# Fitting a nanobody to an acidic helical surface

How can a binder cover exposed hydrophobic side chains when they sit among carboxylates that prefer to stay in water? This mostly helical site on a bacterial TfoX/Sxy family protein poses that problem, mixing tyrosines, leucines and an isoleucine with aspartates and glutamates. All structures and binding outcomes here are computed, not measured.

Target sequence: MAVSNTEKEYAMYVVDLMQSIGPVYSKKMFGGYGIFLDGLMFGLIANSVLYLKADKATETDFTERGLEAFSYQKQGKIFKLGYFQAPEETLDNIGEMRDWANKAYSVAIRAANPKKKK

Starting nanobody: QVQLVESGGGSAQPGGSLRLSCAVSGSISGINKMGWFRQAPGKQRELVARIDRFTGKTNYADSVKGRFTISRDNGWNTVYLQSNSLKPEDSAVYYCNVRKLNVEENKLIDYWGQGTQVTVSS

In silico complex, binder last:
Amino acid sequence: MAVSNTEKEYAMYVVDLMQSIGPVYSKKMFGGYGIFLDGLMFGLIANSVLYLKADKATETDFTERGLEAFSYQKQGKIFKLGYFQAPEETLDNIGEMRDWANKAYSVAIRAANPKKKK
Amino acid sequence: QVQLVESGGGSAQPGGSLRLSCAVSGSISGINKMGWFRQAPGKQRELVARIDRFTGKTNYADSVKGRFTISRDNGWNTVYLQSNSLKPEDSAVYYCNVRKLNVEENKLIDYWGQGTQVTVSS
């Protein structure tokens, strides 16, 4: 699957905007880009929309703002991956991006270290 | 490292039209939004129209909705403002603007053109 040059530029912009949380990088993936820090995926880009990882502890922060869950269709079924649209202000405000990206990264850390849930 | 040059300003009668152009030179890398602001004498500079470079989403001041249209060429080397149904209150200096991420300083920075005068007779 090929991604557009516009989406590549968007992914580069998002990664640059997130540098305040650490050396964030992107990887080209089927249908878009994954957004990573320290080997953990905490964001994804599809159709030039950034989505951030959420869990039960954080998803209300997204849904109360009307932000939609990422979903895709495969063989007529809809799949959801636990990612939600980033608030629009994150794309134009470094402090907002830092806060929301850190929230998403914390979710990725929890998912990678389930024994720490205790 | 981005330079902006406006053109297309001038005089118009009420109800008339003008098409403003902004030539963008330099690297567009890191630019998220491009647009037009205006400033009338004794007033603050205000947003007129803005377009998101990645999504194409547009944003207009309420005072120009339905009358003004922002557009651009395929390479984002030129941004346009088609200004229809002009009113005397549209008289102002119109400035082209881009907002660009400066990675080294971790800041979003606005760049401005020199401005072009639009005068709508009363």

Numbering runs sequentially along each chain, without an antibody scheme. Every substitution is made in the binder, on the best design so far.

## Step 1: p.Asn32His + p.Lys33Phe

In CDR1, Asn32 rests on target Tyr13 and hydrogen-bonds to it, Asp92 and the Leu91 backbone, while binder Lys33 lies against target Asp92. Carrying both substitutions, the binder is predicted to bind better than the starting design, and both are kept.

His32 packs against target Tyr13 and Leu91, whereas Phe33 only grazes target Glu88 and Asp92. Binder Arg50 replaces Lys57 as the salt-bridge partner of Glu88. The histidine ring may suit its nonpolar neighbours, but neither substitution is tested alone.

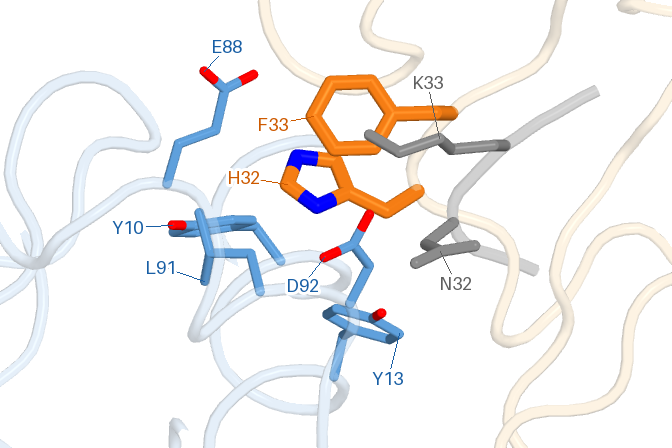
p.Asn32His + p.Lys33Phe near target Tyr13, Leu91 and Asp92, with old side chains gray, new ones orange and target residues blue. Throughout, dashed lines are the polar contacts of just the one model drawn; the discussion ignores those that don't recur across predictions.

## Step 2: p.Leu101Phe

Leu101 in CDR3 sits on target Tyr13, Asp16 and Leu17. The prediction is that p.Leu101Phe makes binding far worse.

The ring reaches target Ile94 and keeps Asp16 and Leu17, but leaves Tyr13. It probably cannot settle where the smaller leucine fits.

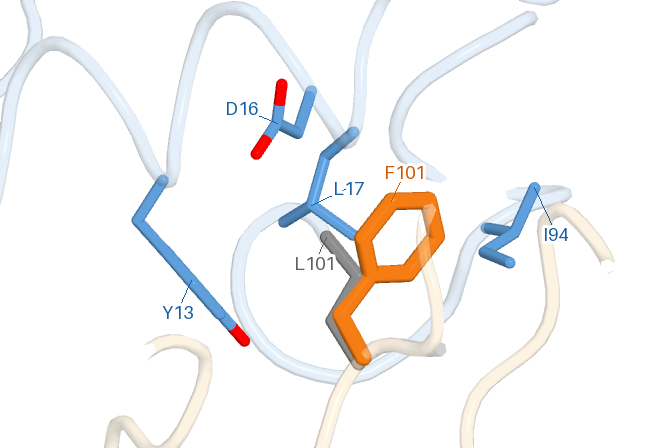
p.Leu101Phe beside target Tyr13, Asp16, Leu17 and Ile94.

## Step 3: p.Arg50Asn

Arg50 in CDR2 forms a salt bridge with target Glu88. The binder with p.Arg50Asn is a weaker predicted hit than the best design so far.

Asn50 finds no stable partner, and CDR3 contacts with target Asn93 and the Asp92 backbone disappear. A short, neutral amide seemingly cannot replace the charge pair in this design.

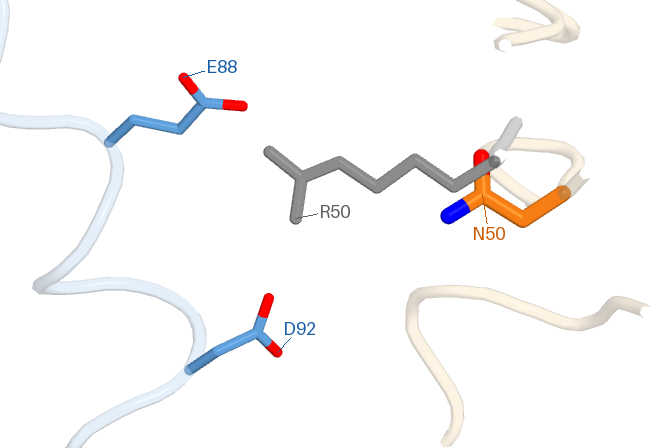
p.Arg50Asn with target Glu88 and Asp92.

## Step 4: p.Gly30His + p.Phe33Lys

In CDR1, Gly30 just brushes target Tyr13, and Phe33 is similarly loose against target Glu88 and Asp92. Carrying this pair, the binder is expected to bind better and becomes the best design so far.

His30 lies across target Met12, Tyr13 and Asp16, hydrogen-bonding to the last. The restored Lys33 forms salt bridges with target Glu88 and Asp92, binder His32 gains a hydrogen bond to Asp92, and binder Arg50 loses its bridge. Added packing and complementary charge could both contribute.

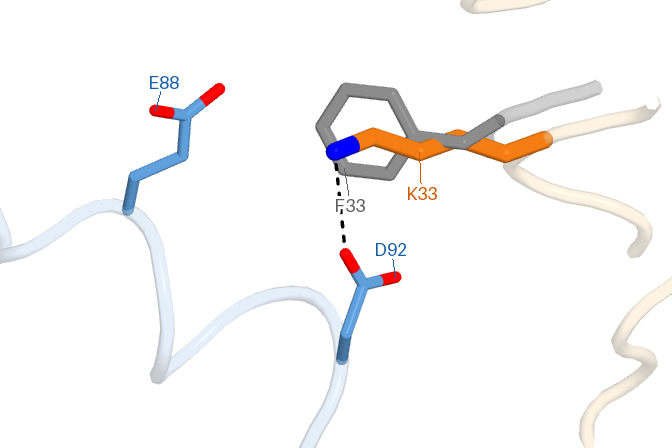
p.Phe33Lys with target Glu88 and Asp92.

## Step 5: p.Phe54Leu

Phe54 in CDR2 covers target Thr6, Glu9, Tyr10 and Tyr13. As modelled, p.Phe54Leu makes the nanobody bind worse.

Leu54 retains all but Thr6, and new salt bridges elsewhere do not compensate. A flat ring probably matches the two tyrosines better than a branched chain does.

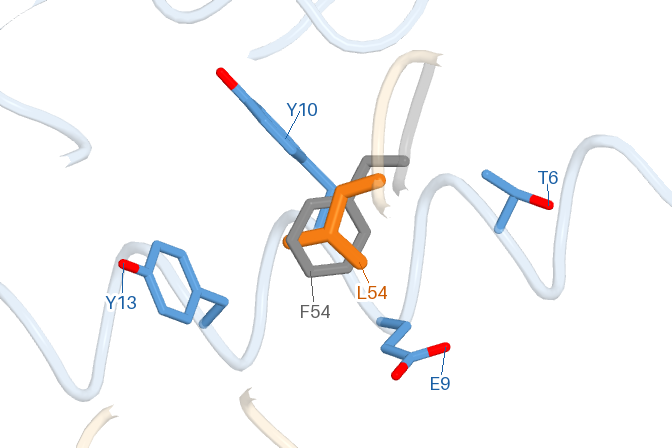
p.Phe54Leu against target Thr6, Glu9, Tyr10 and Tyr13.

## Step 6: p.His30Met + p.Phe54His

His30 contacts target Met12, Tyr13 and Asp16, while Phe54 covers the adjoining target patch around Tyr10. With both replaced, the binder is a far weaker predicted hit.

No reliable pose emerges, so new contacts cannot be read. Losing the His30 hydrogen bond and making position 54 more polar are both possible causes.

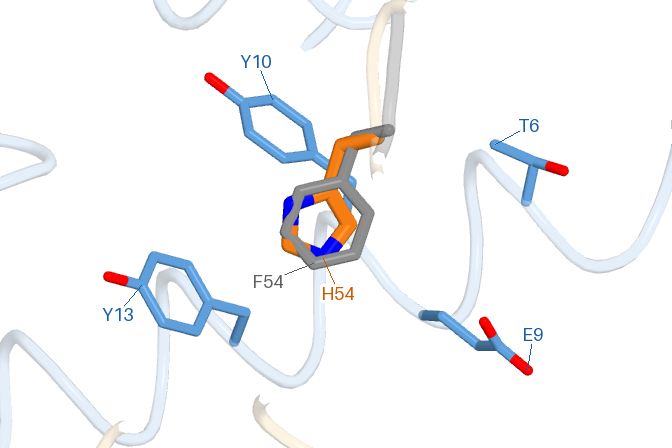
p.Phe54His with target Thr6, Glu9, Tyr10 and Tyr13.

## Step 7: p.His32Thr

His32 nestles against target Tyr13 and Leu91, hydrogen-bonding to Asp92 and the Leu91 backbone. Carrying p.His32Thr, the binder is predicted to bind worse than the best design so far.

Thr32 keeps only Tyr13, and binder Lys33 loses its bridge to target Glu88. Threonine appears too short to link these two parts of the site.

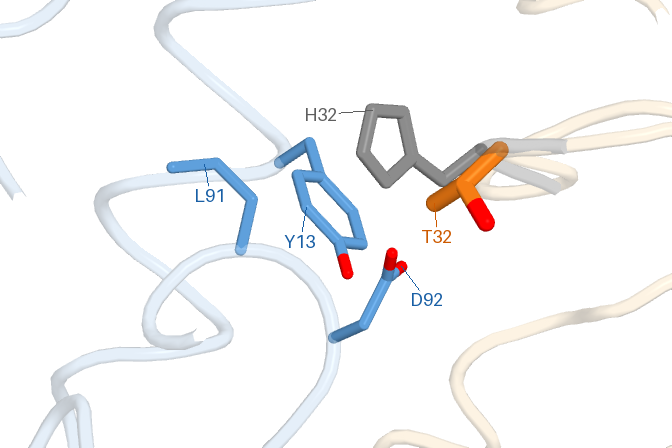
p.His32Thr near target Tyr13, Leu91 and Asp92.

## Step 8: p.Leu101Val + p.Asn106Phe

In CDR3, Leu101 meets target Tyr13, Asp16 and Leu17, and Asn106 skims target Ser20 and Ile94. Together, the substitutions make predicted binding far worse.

Val101 keeps the same partners and Phe106 rests on target Gln19 and Ser20, but binder His30 loses its packing. Either the shorter chain or the added ring might shift the binder enough to disturb CDR1.

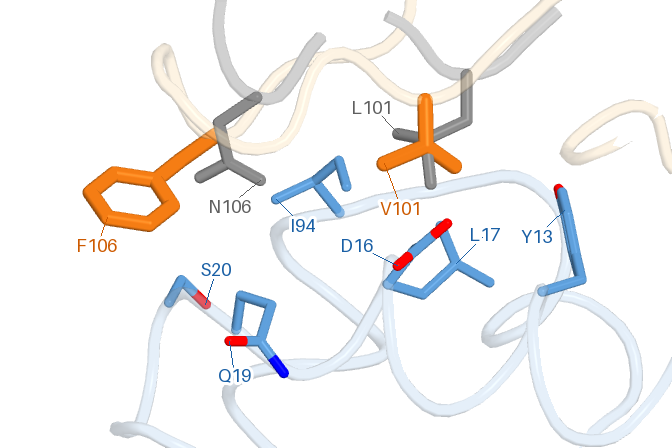
p.Leu101Val + p.Asn106Phe with target Tyr13, Asp16, Leu17, Gln19 and Ser20.

## Step 9: p.Phe54Gly + p.Leu101Tyr

Binder Phe54 and Leu101 flank target Tyr13, one toward Tyr10 and the other toward Leu17. The binder with these substitutions is a far weaker computed hit.

Its placement is uncertain. Glycine removes a packing surface and tyrosine may crowd position 101, but their effects cannot be separated.

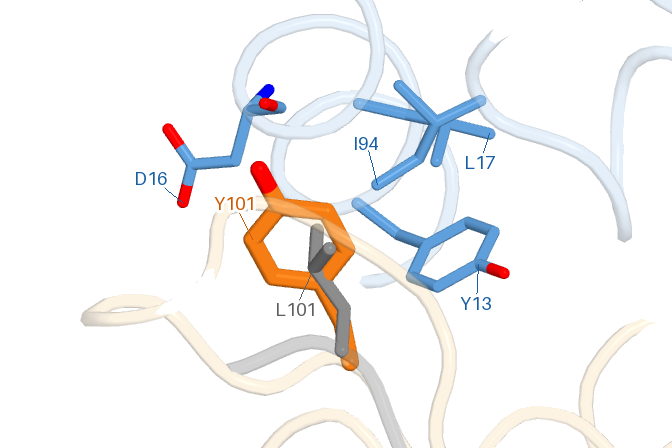
p.Leu101Tyr, overlaid on the earlier design's pose, with target Tyr13, Asp16, Leu17 and Ile94.

## Step 10: p.Arg99Pro + p.Leu108Ser

In CDR3, Arg99 makes only glancing contact with target Asp92, whereas Leu108 spans target Leu17, Asp92, Asn93 and Ile94. Carrying both substitutions, the binder is expected to bind far worse.

Neither new residue holds a contact, and binder His30 and Leu101 lose some packing. Serine likely gives up a hydrophobic anchor, while proline may distort the loop.

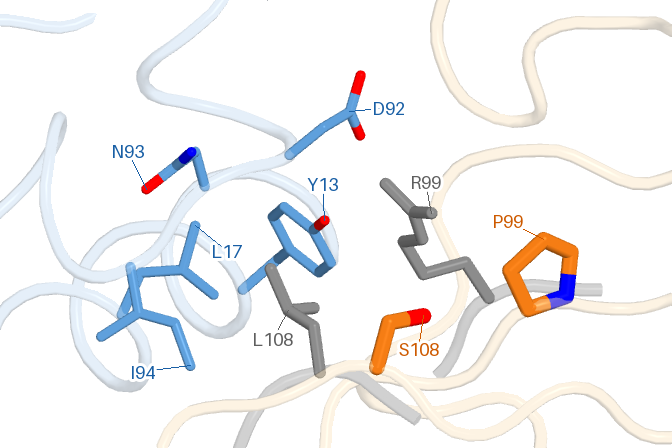
p.Arg99Pro + p.Leu108Ser near target Leu17, Asp92, Asn93 and Ile94.

## Step 11: p.Phe54Ile + p.Lys107Glu

Phe54 lies over target Thr6, Glu9, Tyr10 and Tyr13, and Lys107 in CDR3 scarcely reaches target Ile94. The pair makes modelled binding far worse.

Ile54 retains only the tyrosines, and Glu107 stays peripheral. Binder His30 loses packing, and Lys33 its bridge to target Asp92. Reduced coverage and extra negative charge near an acidic surface may both hurt.

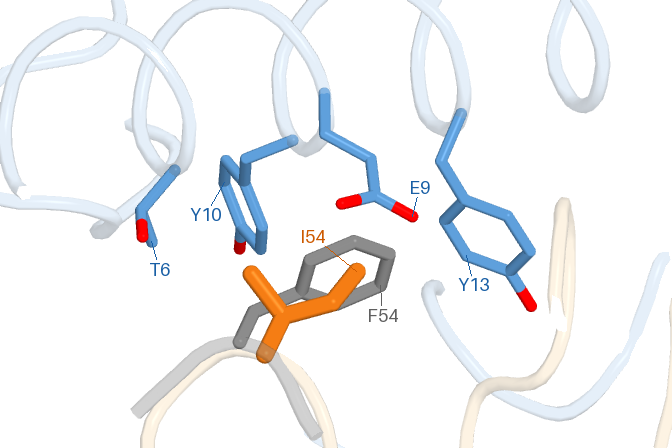
p.Phe54Ile beside target Thr6, Glu9, Tyr10 and Tyr13.

## Step 12: p.Lys33His + p.Val103Phe

Lys33 pairs with target Glu88 and Asp92, and Val103 in CDR3 leans on target Asp16. With both substitutions, the binder is a far weaker predicted hit.

His33 offers a hydrogen bond to Asp92 in place of the salt bridges, while Phe103 still meets Asp16. Lost positive charge is a plausible cause, though the bulk at 103 may also matter.

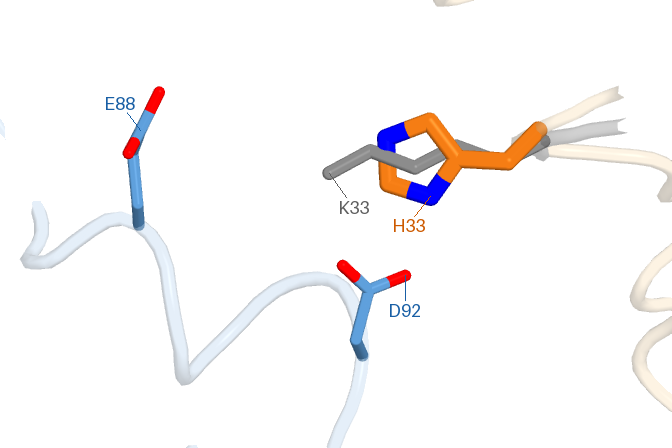
p.Lys33His with target Glu88 and Asp92.

## Step 13: p.Val103Ala

Val103 has target Asp16 as its packing partner. Carrying p.Val103Ala, the binder is predicted to bind much like the best design so far, and valine stays.

Ala103 still touches Asp16, suggesting that valine's extra methyl groups add little.

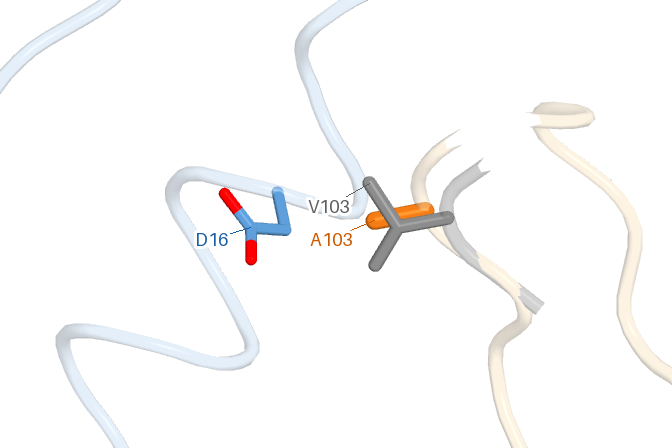
p.Val103Ala beside target Asp16.

## Step 14: p.Arg53Pro + p.Leu108Ile

Arg53 in CDR2 forms a salt bridge with target Glu9, and Leu108 covers target Leu17 and Asp92 through Ile94. These substitutions are expected to make the nanobody bind worse.

Pro53 loses the bridge and merely grazes target Thr6, while Ile108 keeps only target Asp92 and Ile94. Either the missing charge or the altered branching could be responsible.

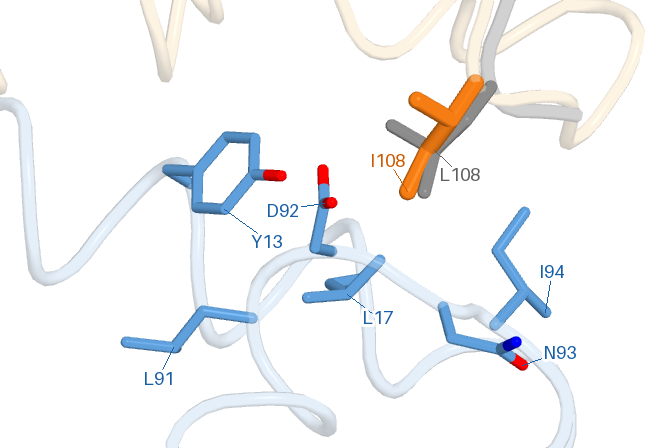
p.Leu108Ile among target Leu17, Asp92, Asn93 and Ile94.

## Step 15: p.His32Glu + p.Phe54Met

His32 connects target Tyr13 with Leu91 and Asp92, while Phe54 rests on the target patch from Thr6 to Tyr13. The binder with this pair is a far weaker computed hit.

There is no trustworthy pose to inspect. Glutamate might be repelled by Asp92, and methionine lacks the ring that seems to suit position 54.

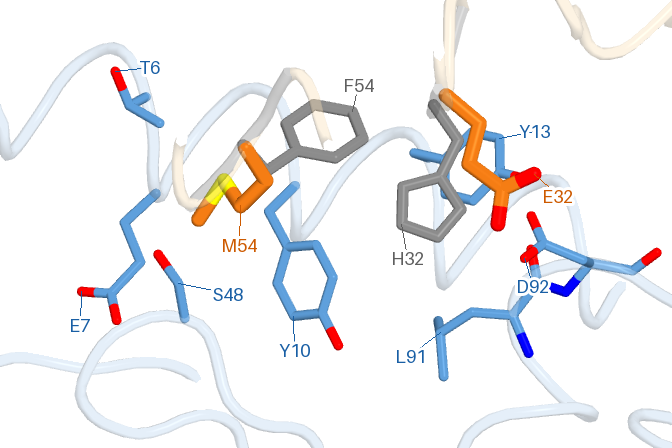
p.His32Glu + p.Phe54Met, overlaid on the earlier design's pose, with target Tyr10, Tyr13, Leu91 and Asp92.

## Step 16: p.Phe54Tyr + p.Lys107Asp

Phe54 contacts target Thr6, Glu9, Tyr10 and Tyr13, and Lys107 sits at the fringe of target Ile94. Carrying both substitutions, the binder is predicted to bind worse.

Both positions keep their partners, though binder His30 leaves target Met12. The contacts explain little; the cost may come from burying a hydroxyl or adding a carboxylate.

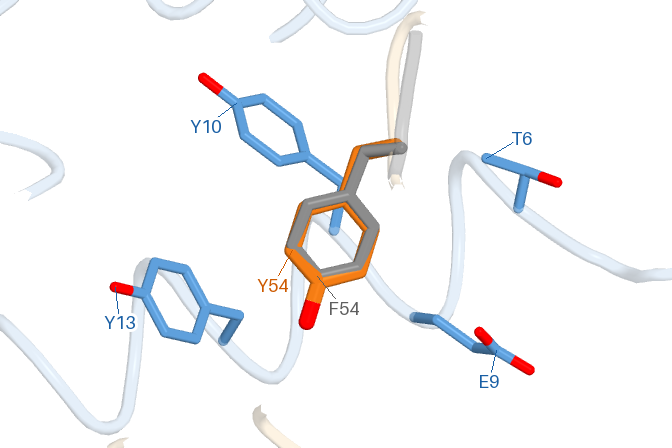
p.Phe54Tyr against target Thr6, Glu9, Tyr10 and Tyr13.

## Step 17: p.Arg99Phe

Arg99, near the start of CDR3, hardly engages target Asp92. The prediction is that p.Arg99Phe makes the nanobody bind better, and it is carried forward.

Phe99 packs against Asp92. Target Tyr13 gains a hydrogen bond from binder His32 and packing from Leu108, although binder Lys33 loses its bridge to target Glu88, and Phe54 leaves target Thr6. The ring may help seat its neighbours around Tyr13, outweighing the lost charge.

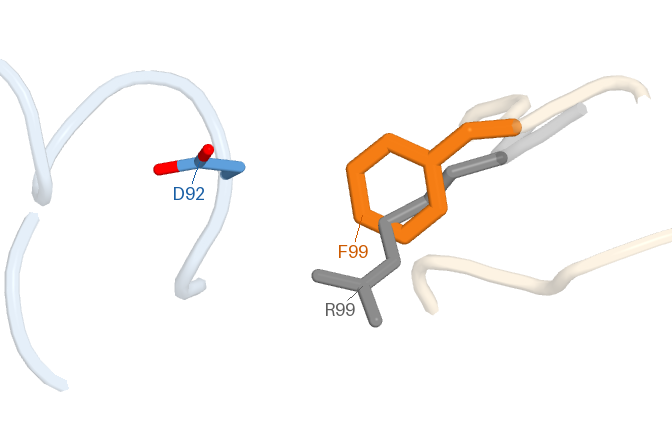
p.Arg99Phe beside target Asp92.

## Step 18: p.Leu101Pro + p.Leu108Ala

Both leucines now touch target Tyr13 and Leu17, with Leu101 extending to target Asp16 and Leu108 to target Asp92 through Ile94. With both replaced, the binder is a far weaker predicted hit.

No dependable arrangement is found. Stripping so much hydrophobic surface from CDR3 is a likely cause, and proline may also bend the loop.

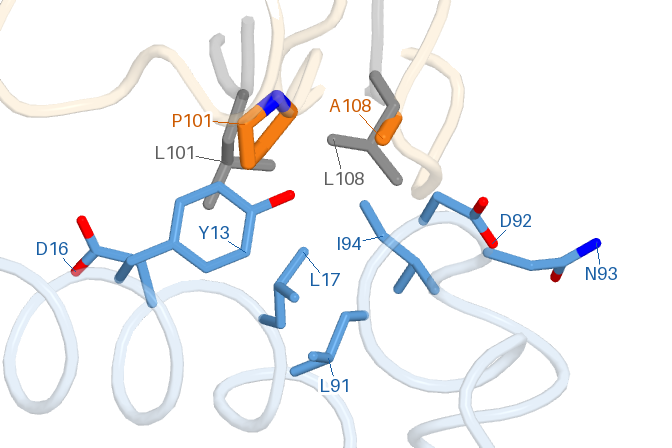
p.Leu101Pro + p.Leu108Ala with target Tyr13, Asp16, Leu17, Asp92 and Ile94.

## Step 19: p.His32Tyr + p.Arg53Asn

His32 packs against target Tyr13 and Leu91 and hydrogen-bonds to both, while Arg53 pairs with target Glu9. Carrying these substitutions, the binder is expected to bind worse than the best design so far.

Tyr32 lies against target Tyr13, Leu91 and Asp92 without those hydrogen bonds. Asn53 only brushes target Thr6, and binder Lys33 loses its bridge to Asp92. Added bulk apparently fails to replace the lost polar interactions.

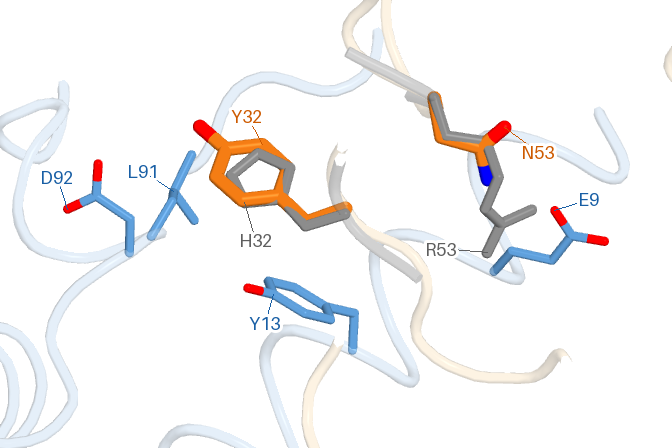
p.His32Tyr + p.Arg53Asn near target Glu9, Tyr13, Leu91 and Asp92.

## What this target wants from a binder

The best design overall comes from step 17 and carries p.Gly30His + p.Asn32His + p.Arg99Phe. It is predicted to bind far better than the start, with a confidently modelled interface.

Final sequence: QVQLVESGGGSAQPGGSLRLSCAVSGSISHIHKMGWFRQAPGKQRELVARIDRFTGKTNYADSVKGRFTISRDNGWNTVYLQSNSLKPEDSAVYYCNVFKLNVEENKLIDYWGQGTQVTVSS

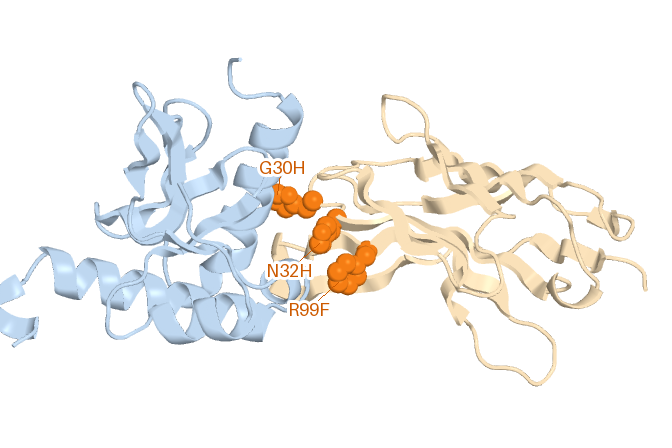
The final complex, with the target pale blue, the binder pale orange and side chains that differ from the start as orange spheres.

The predictions favor surrounding target Tyr13 with all three binder loops. In CDR1, His30 and His32 combine ring packing with hydrogen bonds. CDR2 does best with phenylalanine at 54, and CDR3 with leucines at 101 and 108, supported by phenylalanine at 99. Single substitutions back the choices at 32, 54, 99 and 101, whereas the evidence at 30 and 108 comes only from pairs. Binder position 103 tolerates alanine.

Positive charge appears favored where it has a definite partner, as binder Lys33 has in target Asp92 and binder Arg53 in target Glu9, though this too rests on paired substitutions. A loosely engaged arginine can be worth less than a well-packed ring, even beside an aspartate. The predictions argue against reshaping the hydrophobic anchors or shortening position 32, and every design that adds a proline or an acidic residue fares worse, although always alongside another substitution.